Designing a nanobody against a bacterial nuclear transport factor 2 family protein

Target, a nuclear transport factor 2 family protein: MACHGLVTHRQHSLPGMPGAVSNRGPGHRWLKDSAPPMQSETSPALRVVREYLAALQAGVAGDDLARFFTPDAIQVELPNALNPGGQTSDLPAILSRSLQGRQVLASQTFEILGELAAGDNVAVEARWTGVLAIPLGALSAGAQMRAHFAMFFETREGLIHRQRNYDCFEKW

Starting nanobody, numbered sequentially along the chain: QLQLVESGGGLVQAGGSMRLSCAASGSISGYFMGWHRQAPGKQRELVAAISDGTIYYDDSVKGRFTISRDNTKNTVYLQMNSLKVEDTAVYYCARLQSGPGLSLYWGQGTQVTVSS

Predicted starting complex, target first:
Amino acid sequence: MACHGLVTHRQHSLPGMPGAVSNRGPGHRWLKDSAPPMQSETSPALRVVREYLAALQAGVAGDDLARFFTPDAIQVELPNALNPGGQTSDLPAILSRSLQGRQVLASQTFEILGELAAGDNVAVEARWTGVLAIPLGALSAGAQMRAHFAMFFETREGLIHRQRNYDCFEKW
Amino acid sequence: QLQLVESGGGLVQAGGSMRLSCAASGSISGYFMGWHRQAPGKQRELVAAISDGTIYYDDSVKGRFTISRDNTKNTVYLQMNSLKVEDTAVYYCARLQSGPGLSLYWGQGTQVTVSS
Repeated sequence: MACHGLVTHRQHSLPGMPGAVSNRGPGHRWLKDSAPPMQSETSPALRVVREYLAALQAGVAGDDLARFFTPDAIQVELPNALNPGGQTSDLPAILSRSLQGRQVLASQTFEILGELAAGDNVAVEARWTGVLAIPLGALSAGAQMRAHFAMFFETREGLIHRQRNYDCFEKW
Repeated sequence: QLQLVESGGGLVQAGGSMRLSCAASGSISGYFMGWHRQAPGKQRELVAAISDGTIYYDDSVKGRFTISRDNTKNTVYLQMNSLKVEDTAVYYCARLQSGPGLSLYWGQGTQVTVSS
């Protein structure tokens, strides 16, 4: 069963309050750099989510991922083509699954298409590409898979406390 | 957490047959399930895979091996016929799933030894 209609249109980044301390500077509307460095404000919620996705992309796994999560974090994966029953994972399971992922993927990327942050909540729309480390069905090692992710995070004190993923895998 | 337990391995003469079983502690319906093998000194390789509508076989086993599943028993099978010495390996059951990215759950493996 494929994920239908889960692609959300990108909206404006959360309006920021002036005065947040940042190397990118405080200011309004926090977007990717497209001009000389301007003051920008990134909420702690948005910061940890971006850092988490960047860590996954860099191949960080296992205990080194624990620092992004509260100890009682819950990660929910909604039913999708590769996990039709869905799954709920606590922190130990989150870390263990990340190690298993390194056995399947030679690399992966998250192209962020849109972000929304409101208080402790973050929503991210991303295009995911995974390069296989092992064959998978008709795909050889080195082949690519693609997916469209909608990811929803709730943070507490700058750490991920709950996450819900809607993963729409392209046909492979 | 999902557990996968393989059974049915052992010693068999070349030309013989053997059936492996993989019992899952959770549902396998709709999941991509696979049998992999690892011979001494070699990398683990996919041998056969099954989803609800698609079956894959590595060229080295086509016509000799048959993968099947019983979703009511959460069990995947690998029927191996016309066994060759080259089929000697530890055979692992795996369930592919998503997460952020992809992951595999592995069993602990079962040894298959084919003697000449």

All structures and outcomes here are computed rather than measured, and real binding may differ.

1. Categorise L104F, in the binder's CDR3: affinity-enhancing, affinity-reducing, or affinity-neutral? Prediction: Affinity-reducing. Leucine and phenylalanine both rest against target V104 and I134, so the larger ring finds no new partner. Elsewhere, binder S103 gains contact with target R97, while binder Q1 loses its hydrogen bond to target S96. The starting design remains the reference, the best so far.

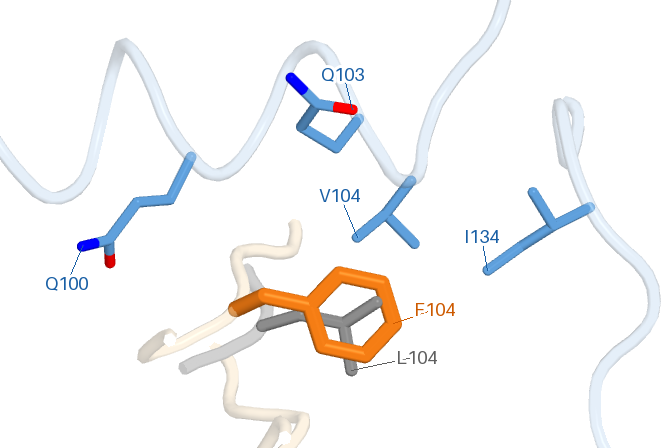
L104F, with the old side chain in gray, the new one in orange, and target Q100, Q103, V104 and I134 in blue. Each close-up shows one of several predicted models, with close polar atoms joined by dashes; the discussion ignores those that don't recur across predictions.

2. Does S103G, in CDR3, raise, lower, or preserve binding to the target? Prediction: Lowers it. Serine sits against target Q100, whereas glycine only grazes that helix. Binder L96 gains contact with target V104, but binder L46 leaves target L136, and hydrogen bonds to target S96 and R97 disappear. These losses may outweigh the gain, and the reference stands.

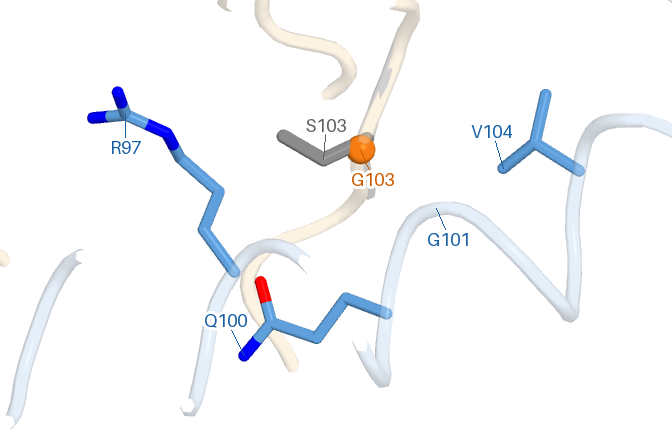
S103G beside target R97, Q100, G101 and V104.

3. Does L96G, in CDR3, favour binding or disfavour it? Prediction: Disfavours it. Leucine makes hydrophobic contact with target L82 and L136. With glycine, the binder cannot be placed reliably, so the importance of that contact can only be inferred. Leucine stays.

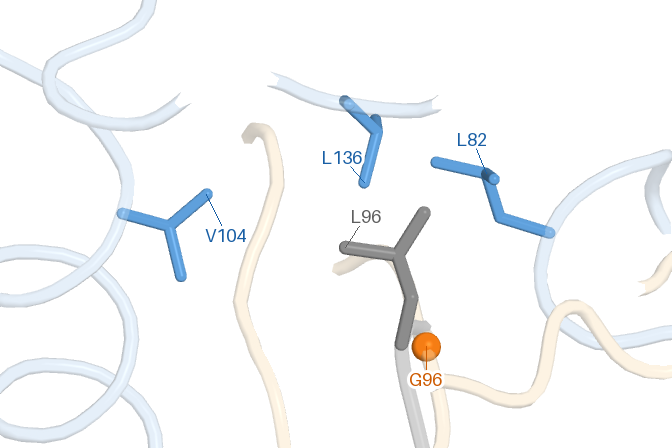
L96G with target L82, V104 and L136.

4. Would S51F, in CDR2, be a gain or a loss for binding? Prediction: A gain. Serine has no consistent partner, while phenylalanine reaches target L82 and W172. Burying a ring against these nonpolar side chains probably more than offsets the lost hydrogen bond between binder Q1 and target S96. This design becomes the reference.

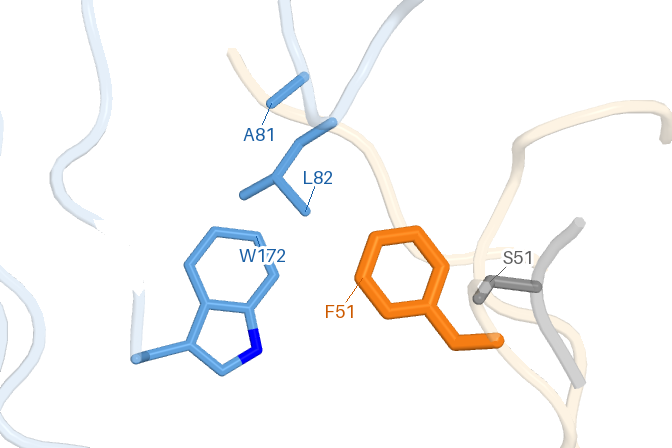
S51F with target A81, L82 and W172.

5. With F51 in place, would the S103G variant be a stronger or a weaker candidate for binding? Prediction: Stronger, it seems. In this reference, the CDR3 serine already only brushes the target helix, as glycine does, so there may be little to lose. Binder F51 gains target L136, binder T54 gains target G137, and binder Y56 shifts from target G137 to P135, although backbone hydrogen bonds to target R97 are lost. The contrast with design 2 suggests that this substitution depends on its background. G103 joins the reference.

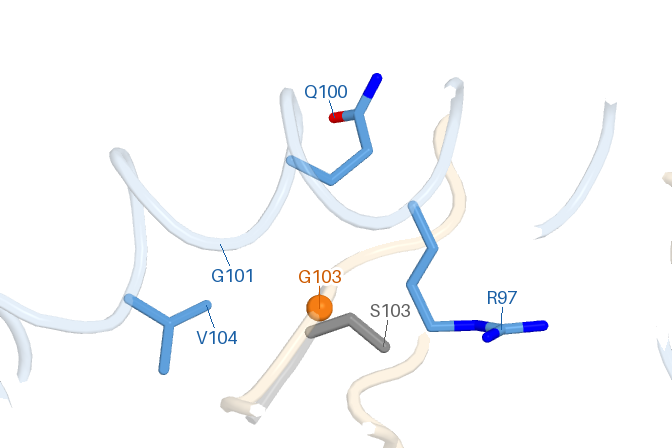
S103G near target R97, Q100, G101 and V104.

6. Classify the effect of S98P, in CDR3, on affinity: enhancing, neutral, or detrimental? Prediction: Strongly detrimental. Serine hydrogen-bonds to target E77 and N80 and touches target F169. Proline instead lies against target L82 and N83, with a backbone hydrogen bond to target R97, and binder Y105 loses its bond to target Q87. Proline lacks a hydroxyl and constrains the backbone, either of which could be costly at this polar site. Serine is retained.

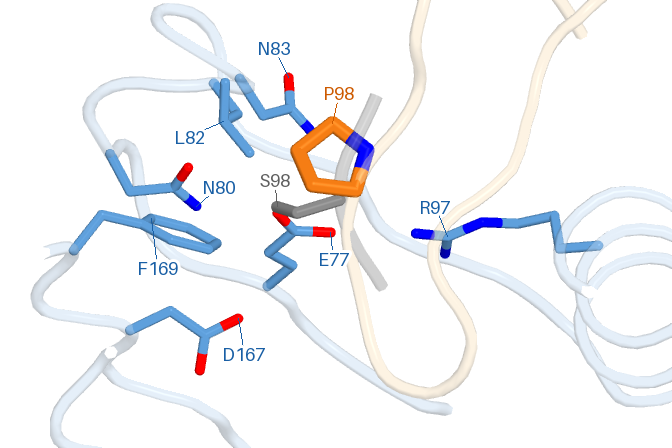
S98P among target E77, N80, L82, N83, R97 and F169.

7. Categorise F32Y in CDR1 together with L104F in CDR3: affinity-enhancing, affinity-reducing, or affinity-neutral? Prediction: Affinity-enhancing. Binder Y32 keeps the old ring's contacts with target I134 and L136. Where binder L104 met only target V104, phenylalanine adds target Q103 and I134 and a backbone hydrogen bond to target Q100. Binder D52 gains a hydrogen bond to target W172, while some CDR3 packing is lost. L104F alone fares worse in design 1, but on another background, so neither substitution can take sole credit. Both enter the reference.

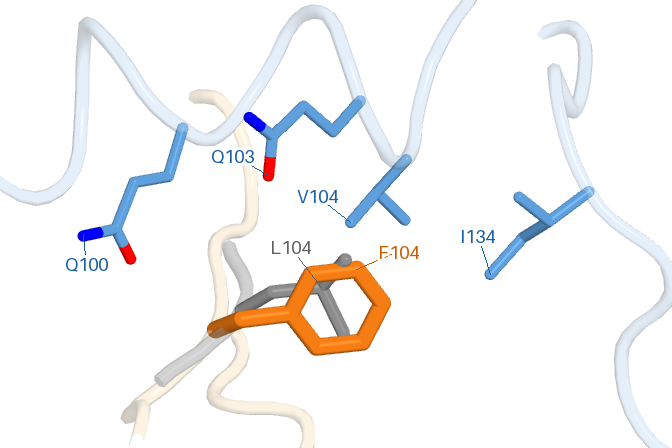
L104F with target Q100, Q103, V104 and I134.

8. Does L102R, in CDR3, raise, lower, or preserve binding? Prediction: Roughly preserves it. Leucine nestles against target L82, V104 and L105. Arginine gives these up and lies against target R97, bringing like charges together. That looks unfavourable, and the contacts do not explain why it is tolerated. The reference keeps leucine.

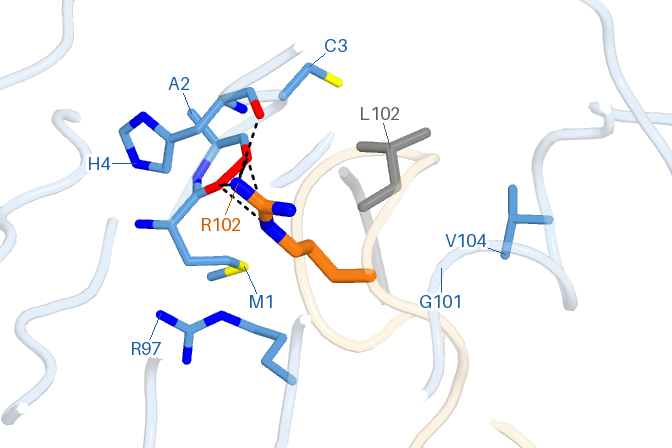
L102R with target R97, G101, V104 and the stretch from M1 to H4.

9. Does D52G, in CDR2, favour binding or disfavour it? Prediction: Disfavours it. Aspartate hydrogen-bonds to target W172, whereas glycine makes no lasting contact, and binder F104 also loses touch with target Q103. A carboxylate is a good acceptor for tryptophan's ring NH, which may explain its value here. Aspartate stays.

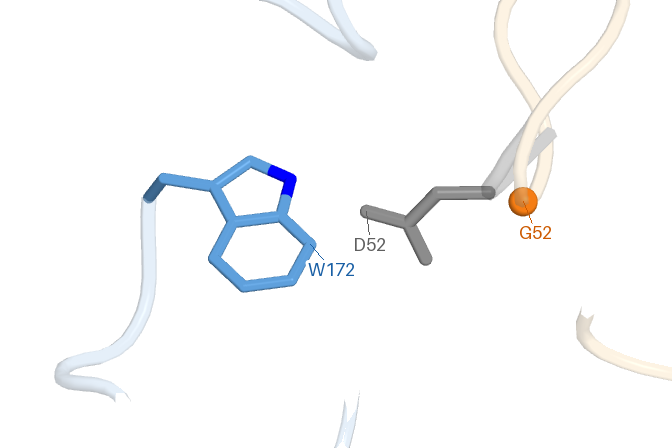
D52G beside target W172.

10. Would Y105G, in CDR3, be a gain or a loss for binding? Prediction: Neither one. Tyrosine's hydrogen bond to target Q87 vanishes with nothing to replace it, as does the contact between binder Q97 and target R97. These interactions apparently contribute little overall. The reference is unchanged.

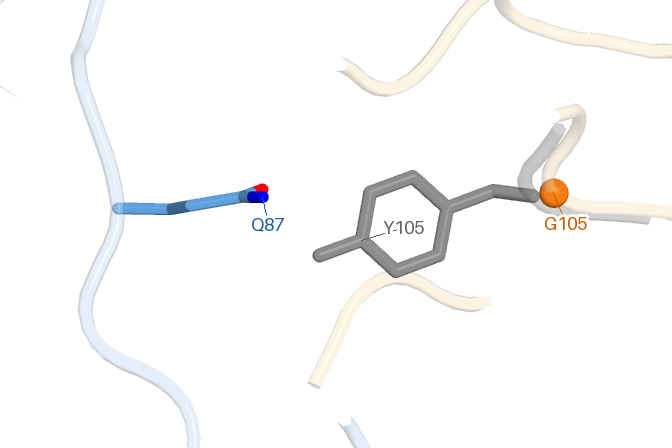
Y105G beside target Q87.

11. Would the CDR2 variant F51V be a stronger or a weaker candidate for binding? Prediction: Much weaker, it seems. Phenylalanine spans target L82, L136 and W172, while valine merely skims target G137. The neighbouring bond from binder D52 to target W172 also goes. Together with design 4, this suggests that the site needs reach as well as hydrophobicity. F51 is kept.

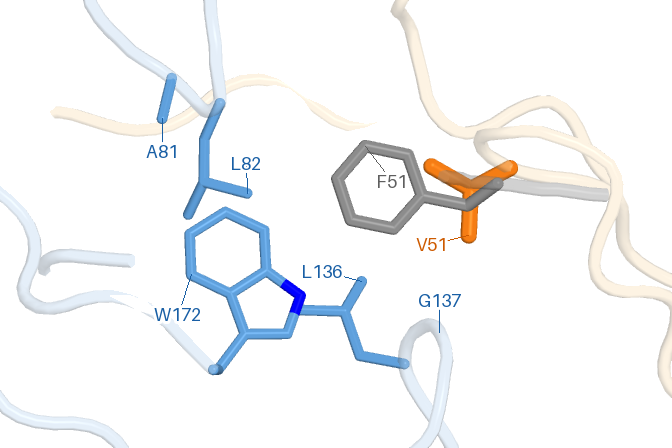
F51V with target A81, L82, L136, G137 and W172.

12. Classify the effect of L96Y, in CDR3, on affinity: enhancing, neutral, or detrimental? Prediction: Strongly detrimental. Leucine fits against target L82 and V104, but the tyrosine design yields no dependable arrangement to inspect. Since glycine also fares worse, a medium-sized nonpolar side chain may fit best, with tyrosine too bulky or too polar. Leucine remains.

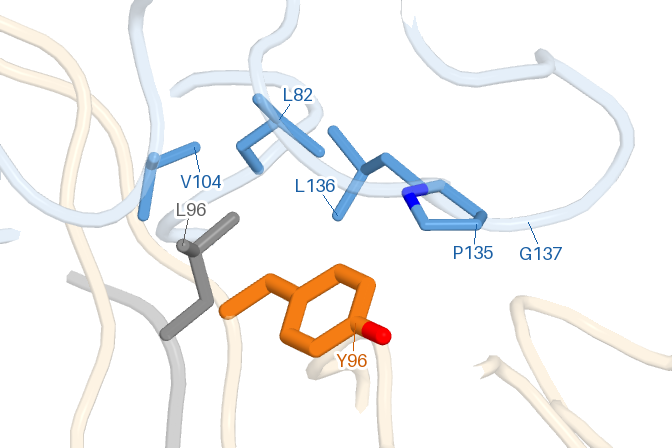
L96Y with target L82, V104, P135, L136 and G137.

13. Categorise Y31R, in CDR1: affinity-enhancing, affinity-reducing, or affinity-neutral? Prediction: Sharply affinity-reducing. Both residues touch and hydrogen-bond to target N83, but arginine loses target P84 and bonds to the backbone of target G86 instead of G85. Despite added CDR3 packing, hydrogen bonds to target E77 and W172 disappear, and binder F51 leaves target L136. Tyrosine's flat ring against proline may help seat the whole binder. The reference keeps it.

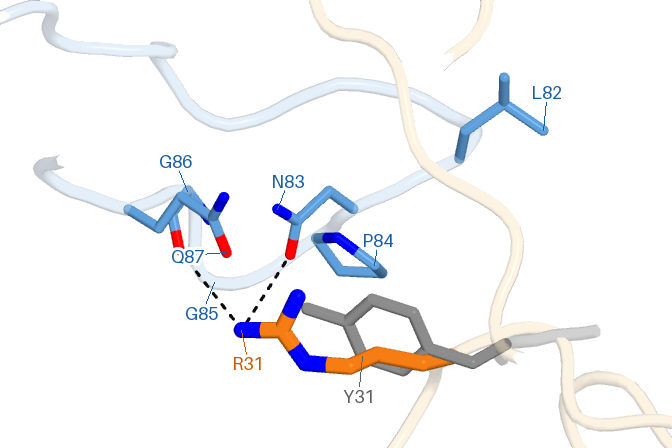
Y31R along target residues L82 to Q87.

14. Does L102F, in CDR3, raise, lower, or preserve binding? Prediction: Raises it. Phenylalanine retains leucine's contacts with target L82, V104 and L105 and the backbone hydrogen bond with target G101, and also reaches target W128 and F169. Given that arginine is tolerated, leucine's packing may be worth little, with the benefit arising when a ring extends to these aromatic residues. This design becomes the reference.

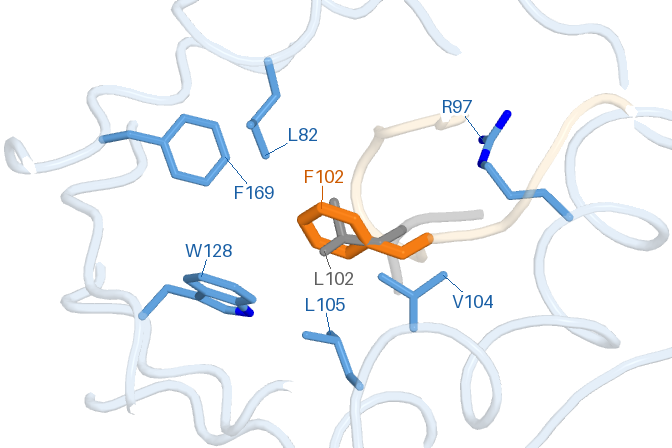
L102F among target L82, R97, V104, L105, W128 and F169.

15. Does S29M, in CDR1, favour binding or disfavour it? Prediction: Neither, it seems. Serine and methionine both make only glancing contact with target P84, so the longer side chain probably has nothing to bury itself against. The substitution is not carried forward.

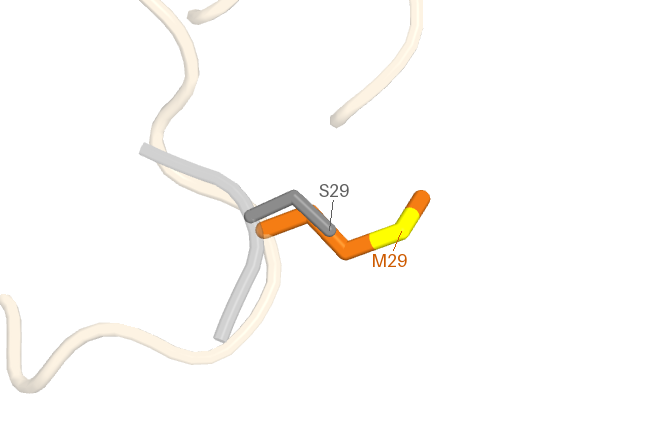
S29M, with no target residue near enough to be drawn.

16. Would T54N, in CDR2, be a gain or a loss for binding? Prediction: Neither one. Threonine lies against target G137, and asparagine adds target A138. Exchanging small polar residues along this loop presumably buries little extra surface. Threonine stays.

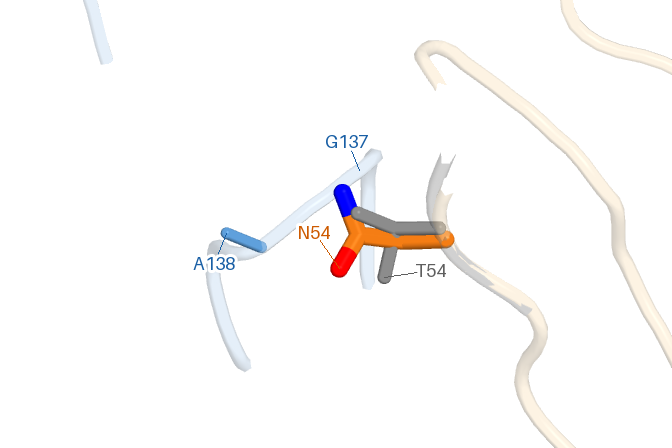
T54N beside target G137 and A138.

17. Would the CDR1 variant G30Q be a stronger or a weaker candidate for binding? Prediction: Neither; it seems equivalent. Like glycine, glutamine scarcely reaches target A81 and P84, and its amide finds no hydrogen-bond partner on the target. The reference stands.

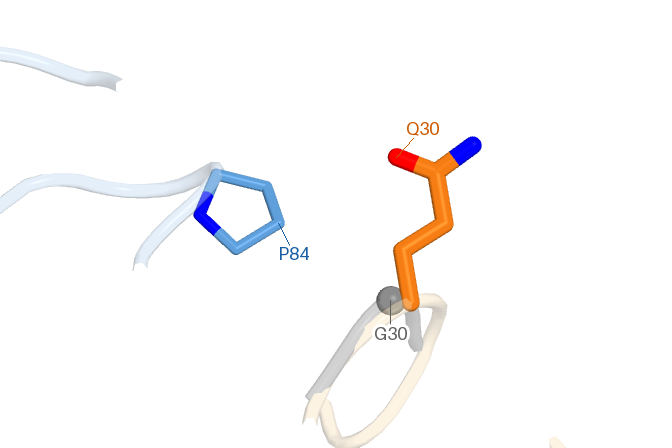
G30Q near target P84.

The best design overall comes from design 14 and carries F32Y, S51F, L102F, S103G and L104F. It is predicted to bind far better than the starting nanobody, and its interface is modelled with confidence.

Final sequence: QLQLVESGGGLVQAGGSMRLSCAASGSISGYYMGWHRQAPGKQRELVAAIFDGTIYYDDSVKGRFTISRDNTKNTVYLQMNSLKVEDTAVYYCARLQSGPGFGFYWGQGTQVTVSS

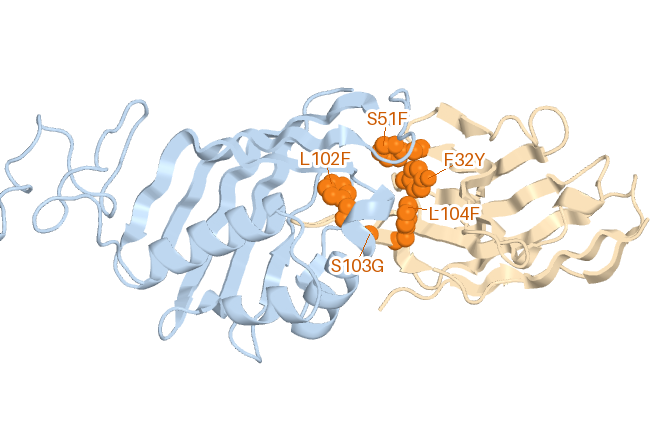
The final complex, with the target in pale blue, the binder in pale orange, and side chains that differ from the start as orange spheres.

Against this target, the predictions favour aromatic side chains long enough to reach its nonpolar surfaces. Binder F51 covers target L82, L136 and W172, while binder F102 extends from target L82, V104 and L105 to W128 and F169. Binder position 96 does best with leucine among the residues tried. Binder Y32 and F104, both touching target I134, are favoured as a pair, and glycine at binder position 103 is favoured once F51 is present.

The predictions also favour keeping particular polar contacts: binder Y31 on the target loop from N83 to G85, binder D52 with target W172, and binder S98 with target E77. The substitutions tried at binder positions 29, 30, 54 and 105 make little difference. In the binder, the predictions argue against a small residue at 51, glycine at 52, glycine or tyrosine at 96, proline at 98, and arginine at 31.